# Antibody replacements against S-adenosylmethionine decarboxylase proenzyme

The target is S-adenosylmethionine decarboxylase proenzyme from Cellulomonadaceae: MPTDQVNRNLVYVFDVSGGDPALLDDETTVRTCIAQVVDRAGLTPLGETSHRFAPQGFSMATLLAESHLAVHTWPEEGTAYLTLTTCRAPSSGSFEEDTRSLLRETFSAAGVTVRTLL

The starting antibody Fv, numbered sequentially along each chain, is: VH: QVQLVQSGAEVKKPGSSVKVSCKASGGTFSFHIFSWVRQAPGQGLEWMGWISMGIDKANYAQKFQGRVIITADESSNTAYMELNSLKSEDTAVYYCAKLVYIEDYDYNNPNYIETFIWGQGTMVTVSS VL: DIVLTQTPLSLPVSLGDQASISCRSSQSLVTRRGNNRLHWYLQKPGQSPKLLIYKGSNRLSGVPDRFSGSGSGTDFTLKISRVEAEDLGVYFCSQYLGITPMTFGAGTKLELK

Co-folded model of the target and the binder:
């Protein structure tokens, strides 16, 4: 049973490209996506802050017991990115691919890439 | 190779309505935007509105608000534009245009090329 | 509402001439990621518009390299280095920025003298 007790920060950056502008601008869509990512990562949300840009775009940051997560969307570019910092490795090696798939579906995106920083 | 095929030309009387269809084929993009654009004879292009199938919601240019209804049927990959209360100045060619993305694999991150593809146009003539 | 102003509205040429068409935007078209969201179309008589140049300067596959786009922000130019008969028609600039309305320039008719 892996219990990740190592005090080590993991950083994931997911880049969304070719997303549907209306989905990228939809606050409910973004909030639902964040909730699903947090749940799949097994992390505990503590609080949040957000901002709606005029005429379009949405940003949200969620404080986690294990660190934080942020999403920023640019409907005018068809792009978004999600960053997740955590001191606890996800339990499954499929987390990256599952999250890429979730983001692709969520935003009807042409592509999603992931970068991991240590 | 996505292709857009629109319904045929129509002749209408003032005060009536027209509904133009636009069927996409040869692609798998069921969640992208369909725009409707018209062109009166000898005039420029005029955006009427768009629909996103992802949230099943349409946005309309202010000029057409209240007269235009844009809908889509995802199962048939077809978008529709209905224009009500027709006037002679509504005589135009009506185009649908679908947003597509092309992915370039030459980089570590995808480079996406965003473009519209256009239907062949539907002539609508409004005369008394 | 972003207004696109094209000049000239009519451009008579001889085959082999260089042609230049200007598009000025009422607002900057540069996004936060540095992309110019300005596109150029050619519409031949009886045909739908066909994309030539996207994001200010990028030629669509199959467009001859005698076509070039330049400019940034609010001022954009389309050039044809040597006009051929197939290039005749009406050129439009266009913009779209996410969920906001698309707009078009009034068009420039490229025609023989």
């Amino acid at each position: 049973m892996p219990t990740d007790q190592v005090n080590r920060n993991l950083v994931y950056v997911f880049d969304v490209s070719g997303g549907d502008p209306a989905l990228l601008d939809d606050e409910t869509t973004v909030r639902t996506c964040i909730a699903q990512v947090v749940d799949r990562a097994g992390l505990t949300p503590l609080g949040e802050t957000s901002h709606r840009f005029a005429p379009q775009g949405f940003s949200m940051a969620t404080l986690l017991a294990e660190s934080h997560l942020a999403v920023h969307t640019w409907p005018e570019e068809g792009t978004a990115y999600l960053t997740l910092t955590t001191c606890r490795a996800p339990s499954s090696g499929s987390f990256e691919e599952d999250t890429r798939s979730l983001l692709r579906e969520t935003f009807s995106a042409a592509g999603v890439t992931v970068r991991t920083l240590l | 190779q996505v292709q857009l095929v629109q319904s045929g030309a129509e002749v209408k009387k003032p005060g009536s309505s027209v509904k133009v269809s636009c069927k996409a084929s040869g692609g798998t993009f069921s969640f992208h935007i369909f725009s409707w654009v018209r062109q009166a004879p000898g005039q420029g292009l005029e955006w009427m509105g768009w629909i996103s199938m992802g949230i099943d919601k349409a946005n309309y240019a202010q000029k057409f608000q209240g007269r235009v209804i844009i809908t889509a049927d995802e199962s048939s990959n077809t978008a529709y534009m209905e224009l009500n209360s027709l006037k002679s100045e509504d005589t135009a060619v009506y185009y649908c245009a679908k947003l597509v993305y092309i992915e370039d694999y030459d980089y570590n991150n995808p480079n996406y090329i965003e473009t519209f593809i256009w239907g062949q146009g539907t002539m609508v003539t409004v005369s008394s | 509402d972003i207004v696109l102003t094209q000049t000239p509205l009519s451009l008579p040429v001889s085959l082999g001439d260089q042609a230049s068409i200007s598009c000025r935007s009422s607002q900057s078209l540069v996004t936060r990621r540095g992309n110019n969201r300005l596109h150029w179309y050619l519409q031949k008589p009886g045909q739908s518009p066909k994309l030539l140049i996207y994001k200010g300067s990028n030629r669509l596959s199959g467009v001859p390299d005698r076509f070039s786009g330049s400019g940034s922000g609010t001022d954009f130019t389309l050039k044809i280095s040597r006009v051929e008969a197939e290039d005749l028609g009406v050129y439009f600039c266009s913009q779209y920025l996410g969920i906001t309305p698309m707009t078009f320039g009034a068009g420039t008719k490229l025609e023989l003298k």

All structures and binding changes here come from a model's predictions for each variant, not from measurement.

## Design 1

Would heavy S30N with light R33L be a step backward for this binder? No, it is a predicted step forward and becomes the reference. Heavy Asn30 grazes target Ser108, where serine made no lasting contact. Light Leu33 rests against target Glu77, as arginine did, so positive charge seems unnecessary there.

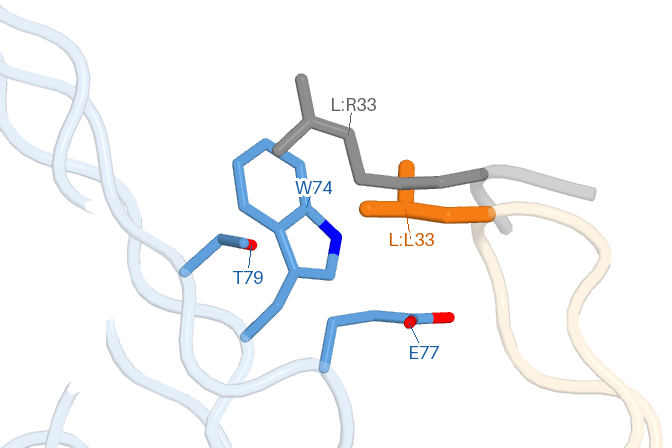
Light R33L near target Trp74 and Glu77, with the old side chain gray, the new one orange and the target blue. Only one of the repeated predictions is pictured each time, with dashes for its possible hydrogen bonds; the discussion ignores those that don't recur across predictions.

## Design 2

Does heavy I33K/Y101R with light T100Q leave binding intact? No, predicted binding is badly impaired. Heavy Lys33 gives up isoleucine's packing on target Pro21 and Ala22, heavy Arg101 shifts from target Ala110 toward Ser17, and light Gln100 only brushes target Pro55. Heavy His32 also loses its backbone hydrogen bond to target Asp20. Long polar side chains probably suit these small nonpolar surfaces poorly.

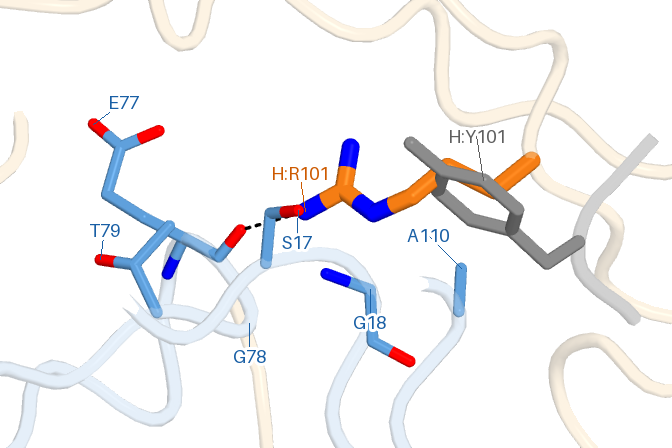
Heavy Y101R near target Ser17, Gly18 and Ala110.

## Design 3

Does heavy N30E/L99M enhance binding? No, it reduces predicted binding. Heavy Glu30 still skims target Ser108, and heavy Met99 covers target Pro21 as leucine did. These contacts explain little, though heavy His32 again loses its bond to target Asp20.

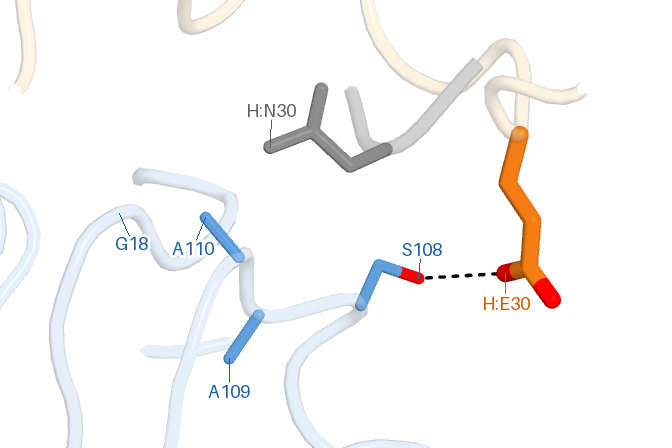
Heavy N30E near target Ser108.

## Design 4

Would you expect heavy S52N/Y112L/E114F to improve, impair or maintain binding? It likely impairs it severely. In the reference, heavy Ser52 grazes target Asp20 and Ala22, heavy Glu114 grazes target Glu77, and heavy Tyr112 has no stable contact. The variant cannot be placed reliably on the target, so the cause stays unclear.

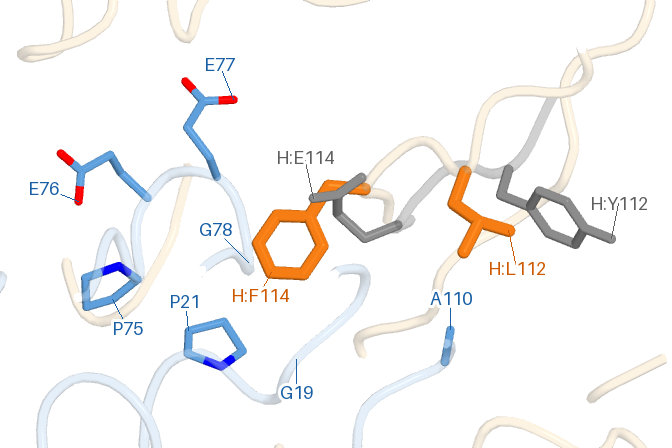
Heavy Y112L/E114F with target Pro21, Glu77 and Ala110.

## Design 5

Where does heavy N30D with light G98S/I99S land relative to the reference? Far below it in predicted binding. Light Ser98 gains a hydrogen bond to target Gln56, and light Lys55 a salt bridge to target Glu77. However, light Ser99 loses isoleucine's packing on target Pro21, Asp25 and Gln56, along with the backbone bond to Gln56. Heavy Asp30 leaves target Ser108. The new polar contacts apparently cannot offset these losses.

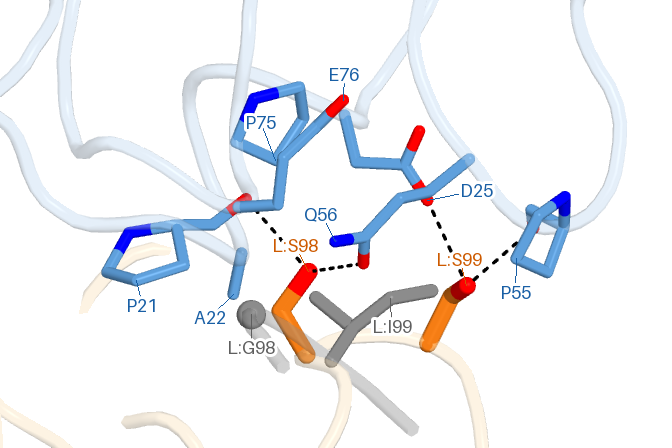
Light G98S/I99S near target Pro21, Asp25 and Gln56.

## Design 6

Would heavy N30S with light I99T be a step backward? Yes, predicted binding worsens. Light Thr99 keeps the packing on target Pro21 and Asp25 and adds a hydrogen bond to Gln56. The trouble may lie in the heavy chain, where Ser30 withdraws from target Ser108 and His32 loses its bond to target Asp20.

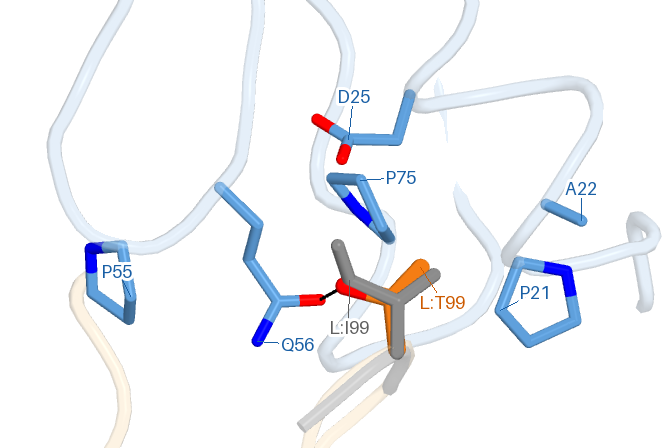
Light I99T near target Pro21, Asp25 and Gln56.

## Design 7

Does heavy F31N/Y101S leave binding intact? Yes, predicted binding is essentially untouched, and the reference stays. Heavy Phe31 lay across target Gly18 through Pro21, and heavy Tyr101 against target Gly18 and Ala110. Their replacements hydrogen-bond to the target backbone at Asp20 and Gly18, respectively, which may compensate for the lost rings.

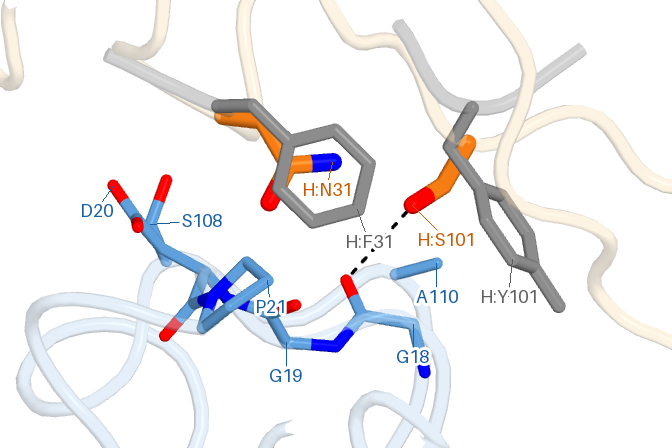
Heavy F31N/Y101S near target Gly18, Asp20 and Ala110.

## Design 8

Does heavy G54K/Y112L with light I99T enhance binding? Yes, it enhances predicted binding and becomes the reference. Heavy Lys54 packs against target Leu23, which glycine hardly reached, while heavy position 112 remains without lasting contact. Light Thr99 retains packing on target Pro21 and hydrogen-bonds to Asp25 and Gln56, plausibly because it offers both a methyl and a hydroxyl. The same replacement appears in design 6, so it alone guarantees no gain.

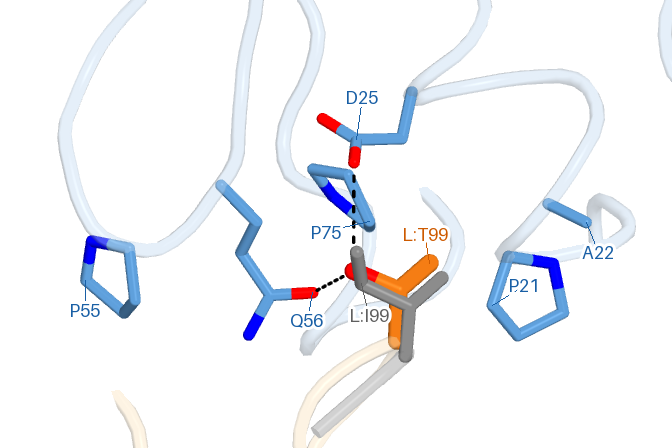
Light I99T beside target Pro21, Asp25 and Gln56.

## Design 9

Is light R32Y/G98V/T100N likely to improve, impair or maintain binding? It likely impairs it greatly. Light Tyr32 stays on target Trp74 but loses the backbone bond to Glu77, and light Asn100 loosens from target Pro55. Light Val98 presses on target Pro21, perhaps crowding its neighbors: light Leu97 loses its bond to target Gln56, and light Thr99 its Pro21 packing and Asp25 bond.

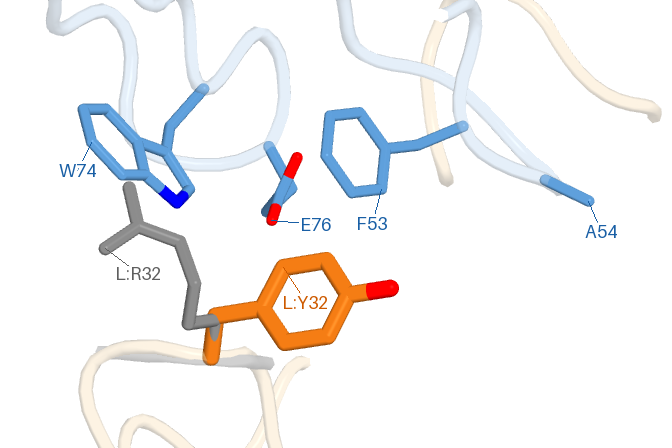
Light R32Y near target Trp74 and Glu76, with the old binder overlaid on the new pose.

## Design 10

Where does heavy E114F with light R37N land? Below the reference in predicted binding. Heavy Phe114 gains packing on target Glu77, and light Lys55 forms a salt bridge there. But light Asn37 loses arginine's hydrogen bond to the backbone of target Glu76, possibly because it is too short.

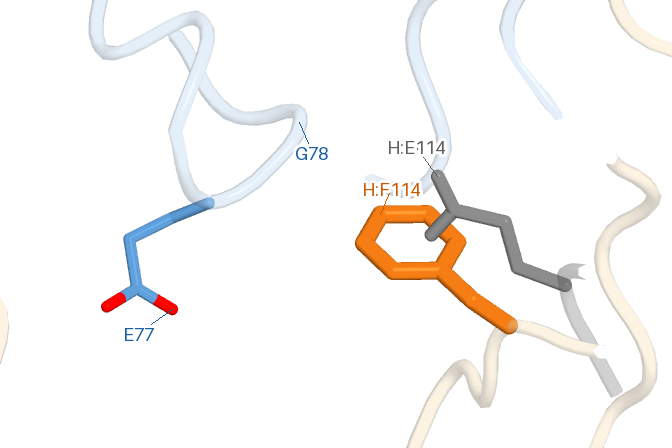
Heavy E114F near target Glu77 and Gly78.

## Design 11

Would heavy I55D with light T99R be a step backward? Yes, predicted binding worsens sharply, although light Arg99 forms a salt bridge with target Asp25. Heavy Asp55 abandons isoleucine's packing on target Ala22 and Asp26, perhaps repelled by the latter's charge. Heavy His32 also loses its bonds to target Asp20 and Ser108.

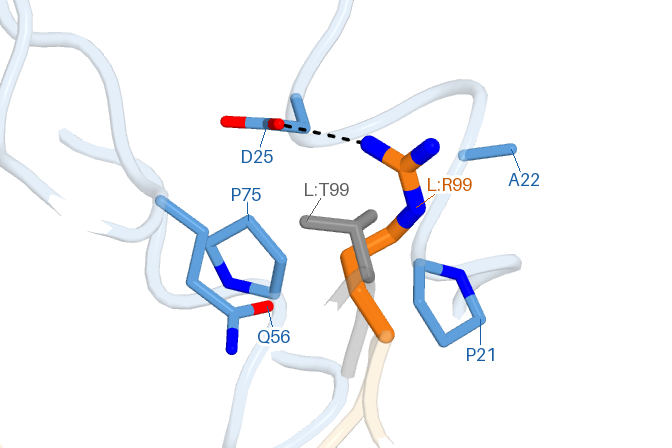
Light T99R near target Ala22, Asp25 and Gln56.

## Design 12

Does heavy I33V with light G98E leave binding intact? No, predicted binding is severely impaired, and no dependable pose emerges. Valine shortens heavy Ile33, which covered target Asp20 through Ala22. Glutamate puts bulk and negative charge where light Gly98 sat close to target Pro21 and Glu76. Either could be responsible.

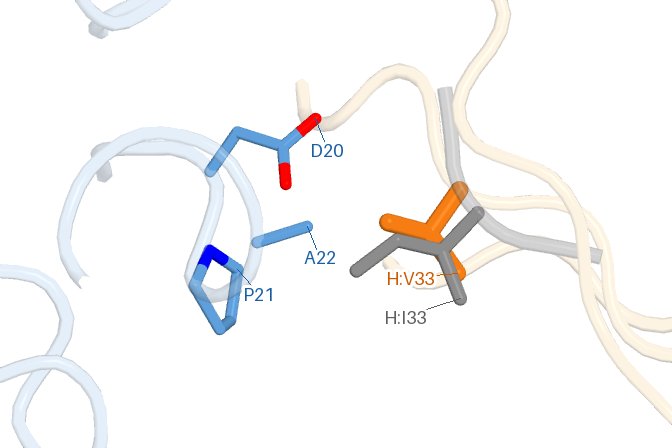
Heavy I33V with target Asp20, Pro21 and Ala22.

## Design 13

Does heavy N30S/F31N enhance binding? No, it reduces predicted binding. Heavy Ser30 drops away from target Ser108. Heavy Asn31 gives up the ring's packing on target Gly19 through Pro21, this time without the possibly compensating hydrogen bond of design 7.

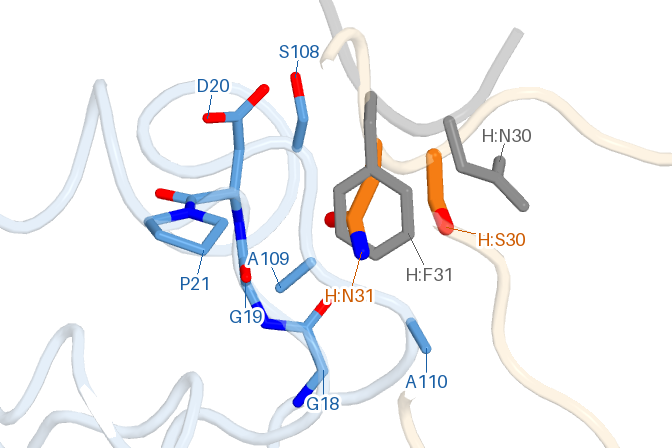
Heavy N30S/F31N near target Asp20, Pro21 and Ser108.

## Design 14

Should heavy F31L with light R32P improve, impair or maintain binding? It likely maintains it, and the reference stays. Heavy Leu31 keeps only the packing on target Asp20. Light Pro32 loses the backbone bond to target Glu77 but rests against both Trp74 and Glu76, which may balance the losses.

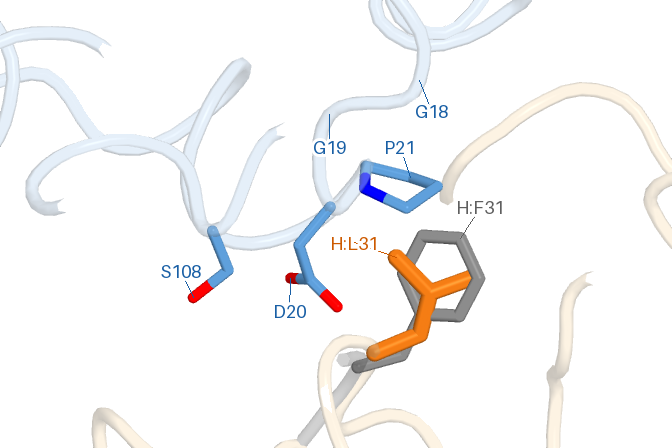
Heavy F31L near target Gly19, Asp20 and Pro21.

## Design 15

Where does heavy K57R with light R32M/L97E land? Below the reference in predicted binding, despite a new salt bridge from heavy Arg57 to target Asp25. Light Met32 stays on target Trp74 but loses the backbone bond to Glu77. Light Glu97 preserves the backbone bond to target Gln56, yet its charge may be unwelcome on this acidic face.

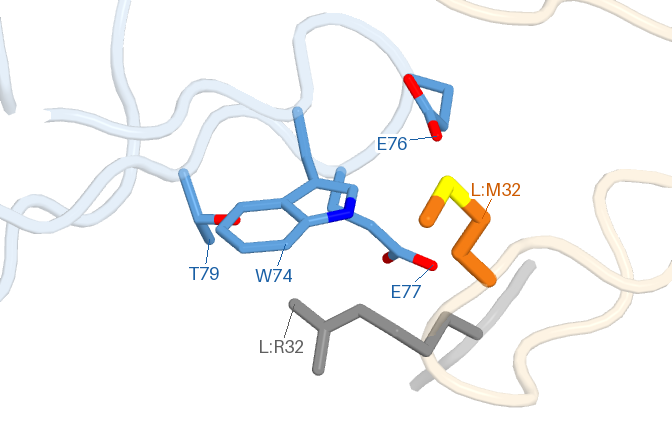
Light R32M near target Trp74 and Glu77.

## Design 16

Would light L97S/T99N/T100L be a step backward? Yes, predicted binding worsens. Light Asn99 loses threonine's side-chain bond to target Gln56, while light Ser97 gains one and light Leu100 packs against target Pro55 and Gln56. Farther away, heavy His32 loses target Ser108 and heavy Ile33 loses target Ala22, suggesting a slightly shifted fit.

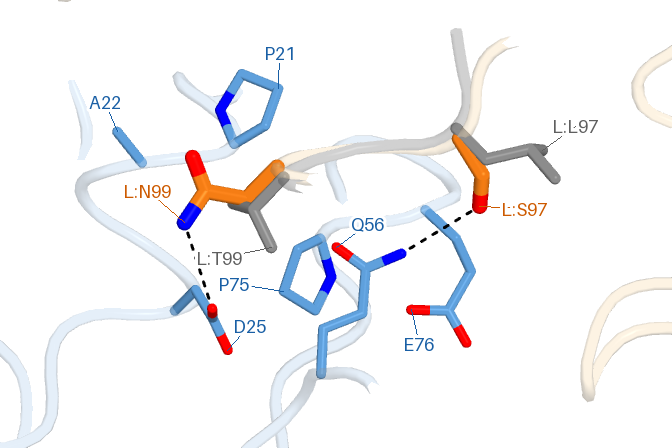
Light L97S/T99N near target Asp25 and Gln56.

## What this target wants

Design 8 is the best overall, carrying heavy S30N/G54K/Y112L and light R33L/I99T: VH: QVQLVQSGAEVKKPGSSVKVSCKASGGTFNFHIFSWVRQAPGQGLEWMGWISMKIDKANYAQKFQGRVIITADESSNTAYMELNSLKSEDTAVYYCAKLVYIEDYDYNNPNLIETFIWGQGTMVTVSS VL: DIVLTQTPLSLPVSLGDQASISCRSSQSLVTRLGNNRLHWYLQKPGQSPKLLIYKGSNRLSGVPDRFSGSGSGTDFTLKISRVEAEDLGVYFCSQYLGTTPMTFGAGTKLELK

Its predicted binding exceeds that of the starting antibody, and its modelled interface is moderately confident.

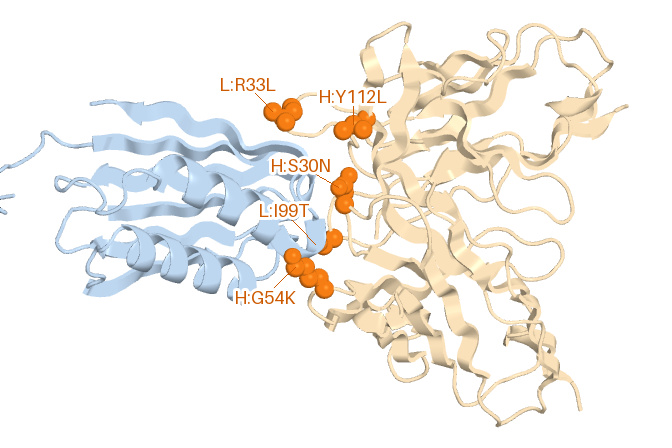
The final complex, with the target pale blue, the binder pale orange and the changed side chains as orange spheres.

The predictions favor nonpolar packing over target Gly18 through Leu23, supplied by heavy Phe31, Ile33, Ile55, Leu99, Tyr101 and the long stem of Lys54. Heavy positions 31 and 101 can also take small polar residues that bond to the target backbone. Heavy Asn30 is preferred, and every design that loses the bond from heavy His32 to target Asp20 fares worse.

On the light chain, they favor Thr99 for its mix of packing and hydrogen bonds at target Pro21, Asp25 and Gln56, with Thr100 against target Pro55. Light positions 31 to 33 and Arg37 hold target Trp74, Glu76 and Glu77, and light position 32 accepts arginine or proline.

The predictions disfavor any tested side chain at light Gly98, and acidic replacements at heavy 30, heavy 55 and light 97. New salt bridges never make up for the losses that accompany them. Because the replacements always come in groups, these preferences for single positions remain inferences.